# Varying a nanobody's interface with FabZ

The starting design is a 123-residue nanobody (VHH) that sits against loops and short helical stretches of 3-hydroxyacyl-[acyl-carrier-protein] dehydratase FabZ, an enzyme of bacterial fatty acid synthesis.

Target sequence: MDIHAIVKQLPHRYPFLLVDKVIELERNTRIKAIKNVTCNEPYFMGHFPGRPVMPGVLILEALAQAAGLLAFDAMGKVPDENNLYYLVGIDGARFKRPVEPGDQLILAITIDRVRGGIWKFKGLASVGDEVACEAELMCTMRSVGEPDRS

Starting binder sequence: QVQLQESGGGLVQPGGSLRLSCAASGFVSNVIAQNWVRQAPGEGREWVSSIEWYGGSTYYADSVKGRFTIARDNVKNTLYLLMDSLKSDDTAVYYCARLHLRDGSGFFLSVSWGQGTQVTVSS

Co-folded model of the target and the binder:
């Protein structure tokens, strides 16, 4: 799944679309995606001035976006103004190495549980064989209702 | 708009200690990172230390690691740099800087800088 397909499956756009390519997708089970980290990432202007390091919160956001692709695929839906994806919780987040320009993040997501409209995922972000981040993510997929007129 | 004001600089002997503060006022939400950067006379700016807003991960330049500590008080919107074992090489103007998202109809990354505080380490 290339970037042209990804933008149809995620509502995120520049500068917060953080998934470049999907390399593995097993429906209802797992996804593996890529984020290439370059020196031209917009957050490097202030994270940090003179020392570019990808913000830990954005590594988690990249994992959540990969999880969103897996969830939309599992539901057979595409995002639109009436279907939104929310990160509602993060558990056990650990950051094991800095992520810097020149790194390729491999974003590995597995569905752990889906219950009551809440999706729970195990997430692992890696650079080569080294773990950069691991976390459990909780997300919800909600239809946005019309304004309160009904 | 956020406004940043450093304080706590001054003259200190080698081996001494100082605590710098950076008070933030105005619009203070949507912070991503907080930074200390220094500039010695006739030199370019040098990154010193940073702390991420979410999760609180800290980072240090090799030249200050083990001697300086970055800290924050999110209730007071104040960033600190605790400087121990000061050397003459630490003489510089110290600036704080903040990466944040500006509110509005488009997400907009911005960096705000303080005016700086002078630290002088003299034998």
């Amino acid at each position: 799944m290339d970037i042209h397909a990804i933008v149809k499956q995620l509502p995120h756009r520049y500068p917060f679309l953080l998934v470049d390519k999907v390399i593995e997708l097993e429906r209802n089970t797992r996804i593996k995606a890529i984020k290439n980290v370059t020196c031209n990432e917009p957050y490097f202007m202030g994270h940090f001035p003179g020392r570019p390091v990808m913000p830990g919160v954005l590594i988690l956001e990249a994992l959540a976006q990969a999880a969103g692709l897996l969830a939309f695929d599992a539901m057979g839906k595409v995002p639109d103004e009436n279907n939104l994806y929310y990160l509602v919780g993060i558990d056990g987040a650990r950051f094991k190495r800095p992520v810097e320009p020149g790194d390729q993040l491999i974003l590995a997501i597995t569905i752990d549980r889906v219950r009551g409209g809440i999706w729970k995922f195990k997430g692992l972000a890696s650079v080569g064989d080294e773990v950069a981040c691991e976390a459990e993510l909780m997300c919800t997929m909600r239809s946005v209702g019309e304004p309160d007129r009904s | 708009q956020v406004q940043l004001q450093e304080s706590g600089g001054g003259l200190v002997q080698p081996g001494g200690s100082l605590r710098l503060s950076c008070a933030a006022s105005g619009f203070v939400s949507n912070v991503i990172a907080q930074n200390w950067v220094r500039q010695a006379p006739g030199e370019g700016r040098e990154w010193v230390s940073s702390i991420e807003w979410y999760g609180g991960s800290t980072y240090y330049a090799d030249s200050v690691k083990g001697r300086f500590t970055i800290a924050r008080d999110n209730v007071k919107n104040t960033l600190y740099l605790l400087m121990d074992s000061l050397k003459s090489d630490d003489t510089a103007v110290y600036y704080c800087a903040r990466l944040h998202l500006r509110d509005g109809s488009g997400f907009f990354l911005s960096v705000s800088w303080g005016q700086g505080t002078q630290v002088t380490v003299s034998s």

All structures and binding outcomes here are predicted, not measured. Numbering runs sequentially along each chain and follows no antibody scheme.

The binder gathers around the target loop from Gly46 to Arg51. Binder residues Ala33, Trp47, Ser50, Glu52 and Tyr59 surround target Phe48, while the binder's Asn35, Val37 and Trp113 meet target Pro49. Hydrogen bonds run from Glu52 to target His47 and from Asn35 to the backbone of target Gly46. The binder's CDR3 loop covers a neighboring, largely hydrophobic patch that includes target Phe16, Pro42, Tyr43 and Met45.

Each round mutates the reference, meaning the best design so far, which is initially the starting design.

## Round 1: L109I

The L109I variant is predicted to bind the target less tightly than the reference. In CDR3, Leu109 rests against target Pro42 and Tyr43. Isoleucine is equally hydrophobic but branches nearer the backbone, which may spoil the fit, although the variant cannot be placed reliably. Leucine stays.

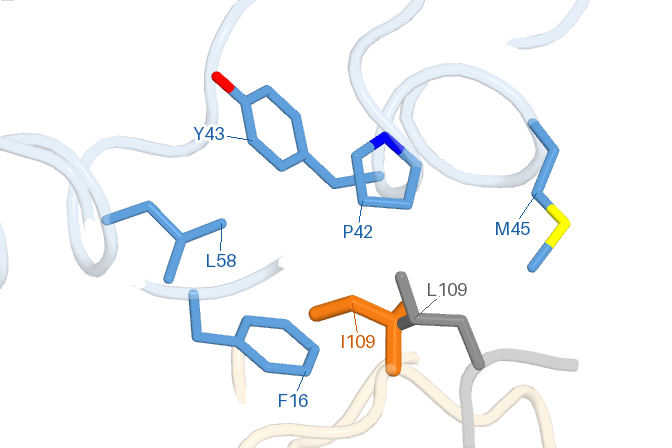
L109I near target Pro42, Tyr43 and Met45, with the old side chain gray, the new one orange and target residues blue. In every panel, a dashed line is a polar contact in that particular model; the text counts only contacts that most of the models share.

## Round 2: Y54E

In the Y54E variant, predicted recognition of the target is poorer. Tyr54 of CDR2 lies against target Val57. The variant's position is uncertain, but a charged carboxylate is plausibly a worse partner for valine than an aromatic ring. Tyrosine is retained.

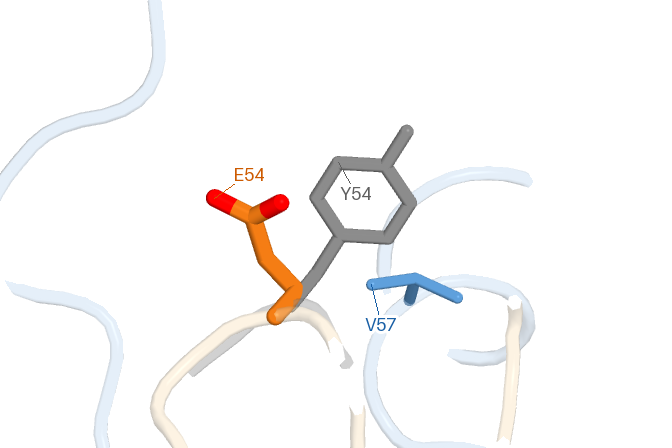
Y54E beside target Val57.

## Round 3: N35M

In terms of modelled binding, N35M makes the binder inferior to the reference and is dropped. Asn35 of CDR1 touches target Pro49 and hydrogen-bonds to the Gly46 backbone. No dependable complex emerges with methionine, which is longer and lacks the amide needed for that bond.

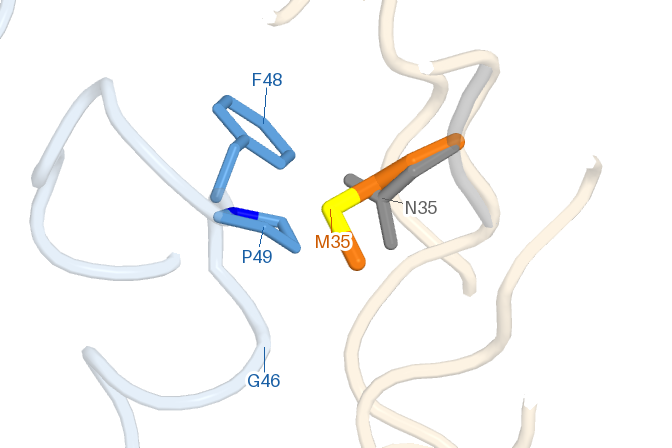
N35M overlaid on the reference pose, with target Gly46, Phe48 and Pro49.

## Round 4: S50Y

The S50Y variant is expected to bind less tightly than the reference. Ser50 of CDR2 sits directly against target Phe48. The variant has no convincing placement, perhaps because tyrosine claims space that the target ring needs. Serine stays.

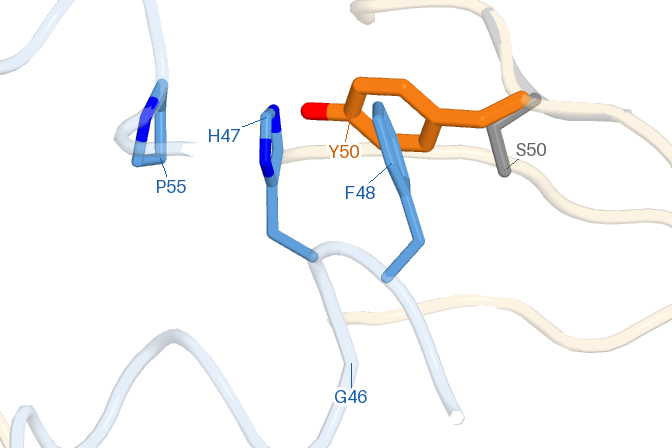
S50Y overlaid on the reference pose, with target His47, Phe48 and Pro55.

## Round 5: A33L

With A33L, computed recognition of the target is poorer. Ala33 of CDR1 reaches target His47 and Phe48 with only a methyl side chain, suggesting little room for leucine. The new contacts cannot be assigned, and the reference is unchanged.

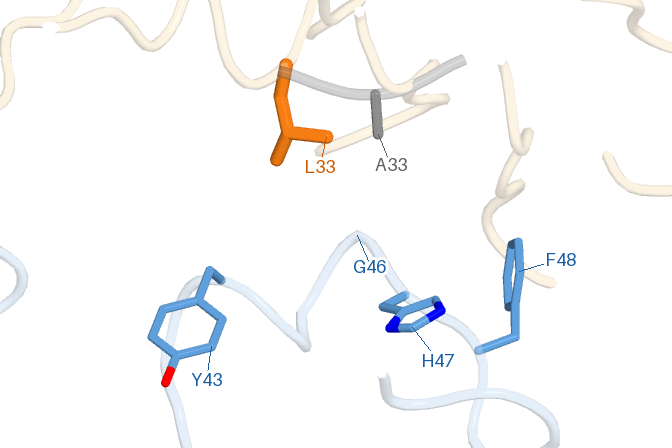
A33L beside target Gly46, His47 and Phe48.

## Round 6: A33Y

For predicted binding, A33Y leaves the binder inferior to the reference. A ring could in principle stack with target His47 or Phe48, the alanine's partners, but no reliable arrangement appears. Crowding is again a reasonable inference, and alanine remains.

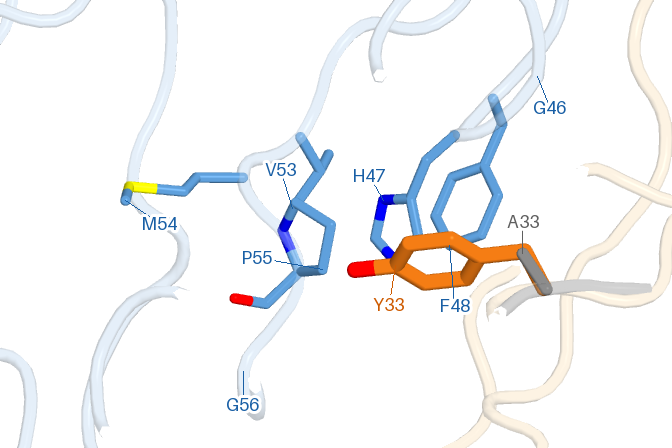
A33Y overlaid on the reference pose, with target His47, Phe48, Val53 and Pro55.

## Round 7: L99F

The L99F variant is predicted to hold the target less tightly than the reference. Leu99 of CDR3 contacts target Tyr43 and Gly46. A rigid phenyl ring may be too bulky so near the target backbone, though its position is unresolved. The mutation is discarded.

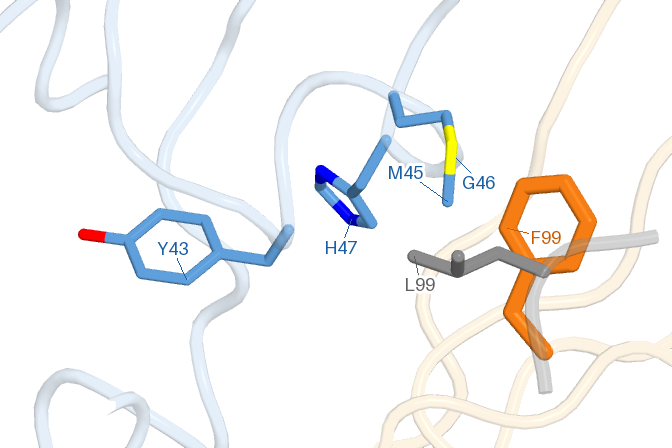
L99F beside target Tyr43, Met45, Gly46 and His47.

## Round 8: A33M

In the A33M variant, modelled recognition is poorer, so alanine is kept. Methionine is flexible, yet it finds no well-defined fit where alanine meets target His47 and Phe48. Three differently shaped replacements now point to size as the likely problem.

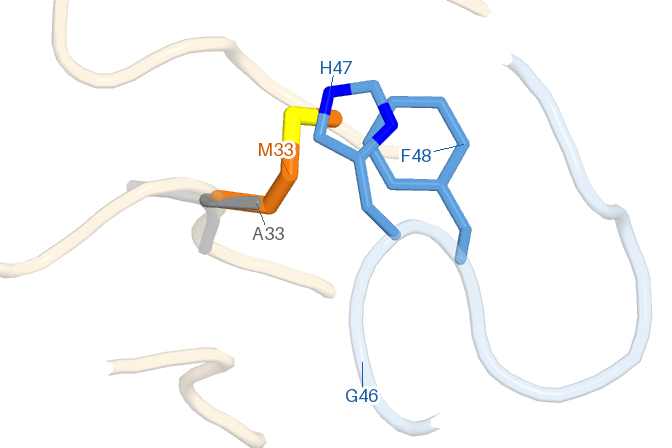
A33M overlaid on the reference pose, with target Gly46, His47 and Phe48.

## Round 9: L101G

In terms of predicted binding, L101G makes the binder superior to the reference. Leu101 of CDR3 touches target Phe16, whereas glycine makes no consistent contact. The contacts do not explain the gain, though glycine's backbone freedom may let the loop settle more comfortably. This variant becomes the reference.

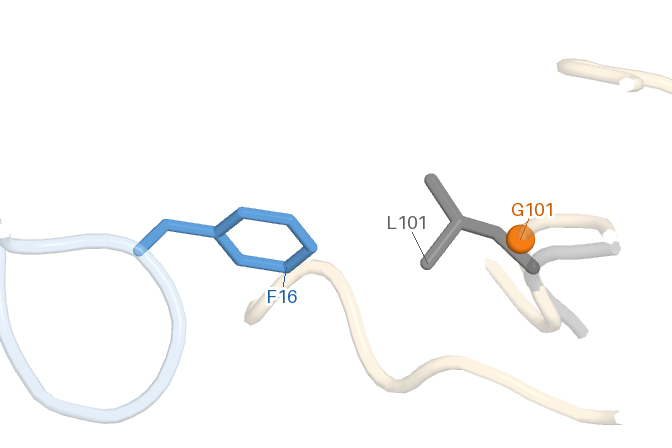
L101G beside target Phe16.

## Round 10: L99Y

The L99Y variant is computed to bind far less tightly than the reference and is set aside. Binder Leu99 now lies against target Tyr43, Met45, Gly46 and His47. Tyrosine, like phenylalanine, yields no trustworthy complex, consistent with a site too confined for a ring.

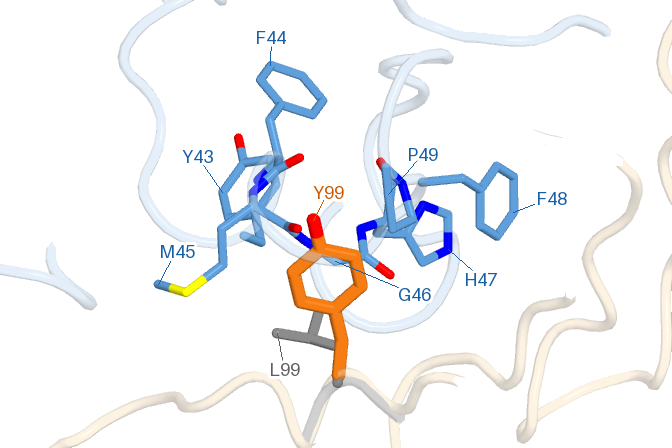
L99Y overlaid on the reference pose, with the target stretch from Tyr43 to Pro49.

## Round 11: L99T

In the L99T variant, predicted recognition of the target is far better. Threonine trades leucine's broad packing for a focused contact with target Gly46, including a hydrogen bond to its backbone. Glycine leaves the main chain accessible, so a short polar side chain probably suits this spot.

The wider interface shifts too. Binder Tyr59, Ser105 and Phe107 gain contacts with target Pro98, Phe16 and Pro15, respectively. Binder Ile32 leaves target Pro55, binder Ala33 leaves target His47, and binder Asn35 gives up its own bond to Gly46. The reference is now L101G+L99T.

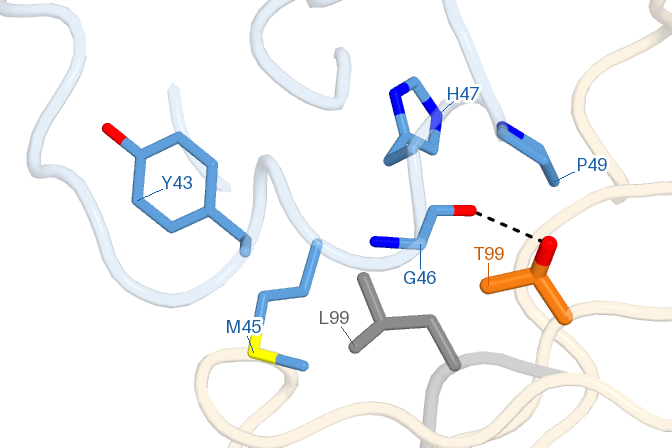
L99T beside target Tyr43, Met45, Gly46 and His47.

## Round 12: L109I

For modelled binding, L109I makes the binder inferior to the updated reference. Isoleucine keeps leucine's contacts with target Tyr43 and Gly46 and adds Met45, but the hydrogen bond from binder Glu52 to target His47 disappears. The altered branching may shift the binder enough to outweigh the added packing. Leucine again stays.

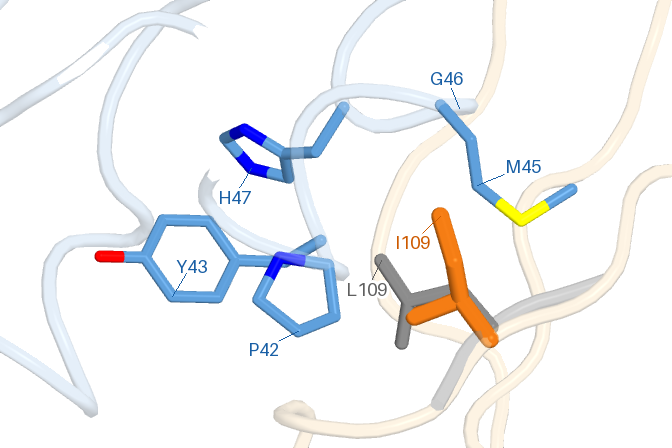
L109I beside target Tyr43, Met45, Gly46 and His47.

## Round 13: Y59R

The Y59R variant is expected to bind much less tightly than the reference. Tyr59 of CDR2 spans target Phe48, Val53 and Pro98. Charged, flexible arginine is probably a poor substitute on this nonpolar surface, and the variant cannot be positioned with confidence. Tyrosine is kept.

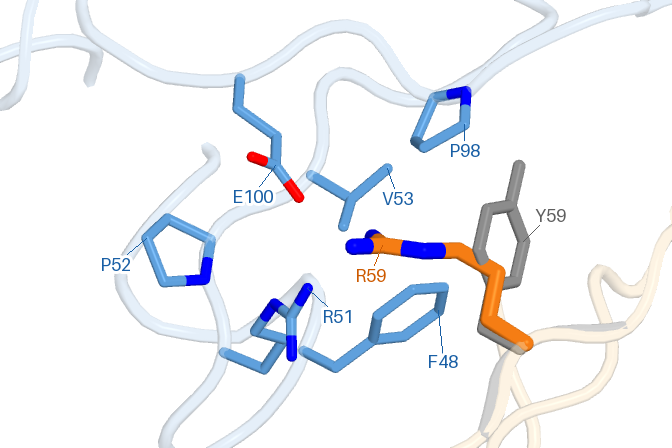
Y59R overlaid on the reference pose, with target Phe48, Arg51, Val53 and Pro98.

## Round 14: A33M

With A33M on the current reference, computed recognition is far poorer. Binder Ala33 now touches only target Phe48, yet methionine still gives no settled complex. Losing the contact with target His47 apparently opens no usable space, and alanine remains.

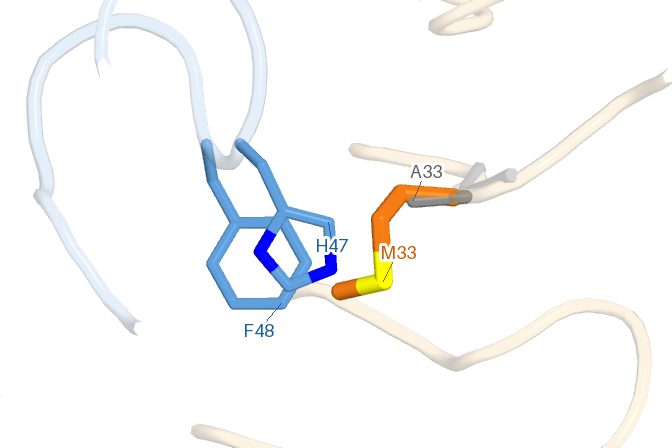
A33M overlaid on the reference pose, with target His47 and Phe48.

## Round 15: F107L

In terms of predicted binding, F107L puts the binder about on par with the reference. Phe107 of CDR3 nestles among target Pro15, Phe16, Leu18, Tyr43 and Leu58. Leucine loses only Leu18 and preserves the backbone-to-backbone hydrogen bond with Tyr43, suggesting that aromaticity is dispensable here. With no clear gain, phenylalanine stays.

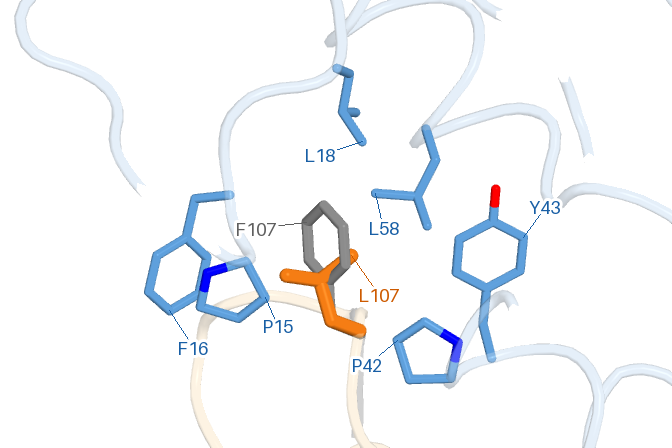
F107L among target Pro15, Phe16, Leu18, Tyr43 and Leu58.

## Round 16: N35W

The N35W variant is predicted to bind far less tightly than the reference. Binder Asn35 still touches target Pro49 but no longer bonds to target Gly46, so loss of that bond cannot be the cause. The indole's bulk is a likelier reason, although no reliable structure confirms it. Asparagine is retained.

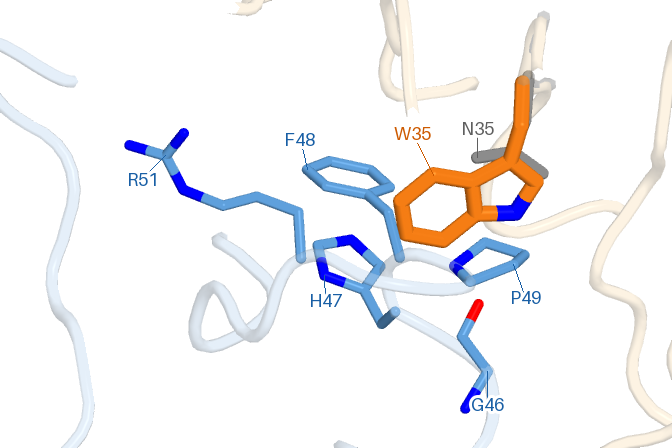
N35W overlaid on the reference pose, with target Gly46, Phe48 and Pro49.

## Round 17: G106L

In the G106L variant, modelled recognition of the target is better. Gly106 of CDR3 only grazes target Tyr43 and Leu58, whereas leucine rests against Leu58. This hydrophobic pairing plausibly outweighs the contact lost between binder Ser105 and target Phe16. The mutation is carried forward.

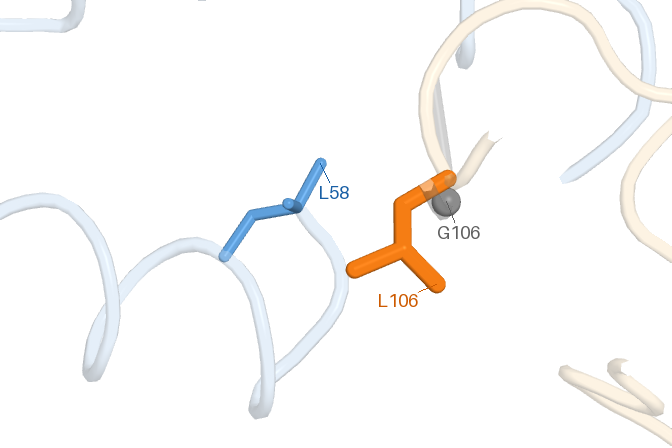
G106L beside target Leu58.

## The combined design: L99T+L101G+G106L

The best design of the series carries L99T+L101G+G106L. It is predicted to bind far better than the starting design, and its interface is modelled with confidence.

Final binder sequence: QVQLQESGGGLVQPGGSLRLSCAASGFVSNVIAQNWVRQAPGEGREWVSSIEWYGGSTYYADSVKGRFTIARDNVKNTLYLLMDSLKSDDTAVYYCARTHGRDGSLFFLSVSWGQGTQVTVSS

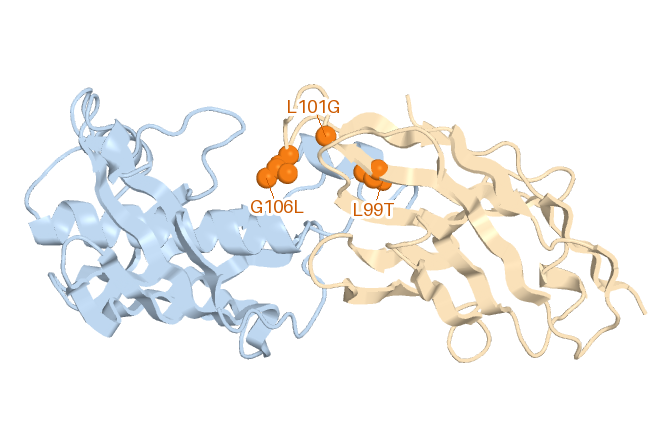
The whole final complex, with the target pale blue, the binder pale orange and the changes L99T+L101G+G106L shown as orange spheres.

## What FabZ wants from a binder

The predictions favor a close fit around target Phe48 and Pro49. On the binder, that means small residues at 33 and 50 and a compact Asn35, flanked by the rings of Trp47, Tyr59 and Trp113, with Tyr54 covering target Val57. The favored polar contacts join binder Thr99 to the target Gly46 backbone, and binder Glu52 to target His47 and the Gly56 backbone.

In CDR3, the models favor glycine at 101 and hydrophobic side chains further along. Binder Leu106 meets target Leu58, and binder Leu109 meets target Tyr43. Either phenylalanine or leucine serves at 107, covering the patch around target Phe16 while its backbone bonds to Tyr43.

The predictions argue against enlarging binder positions 33, 35 and 50, placing an aromatic ring at 99, using isoleucine at 109, or exchanging the tyrosines at 54 and 59 for the charged residues tried there.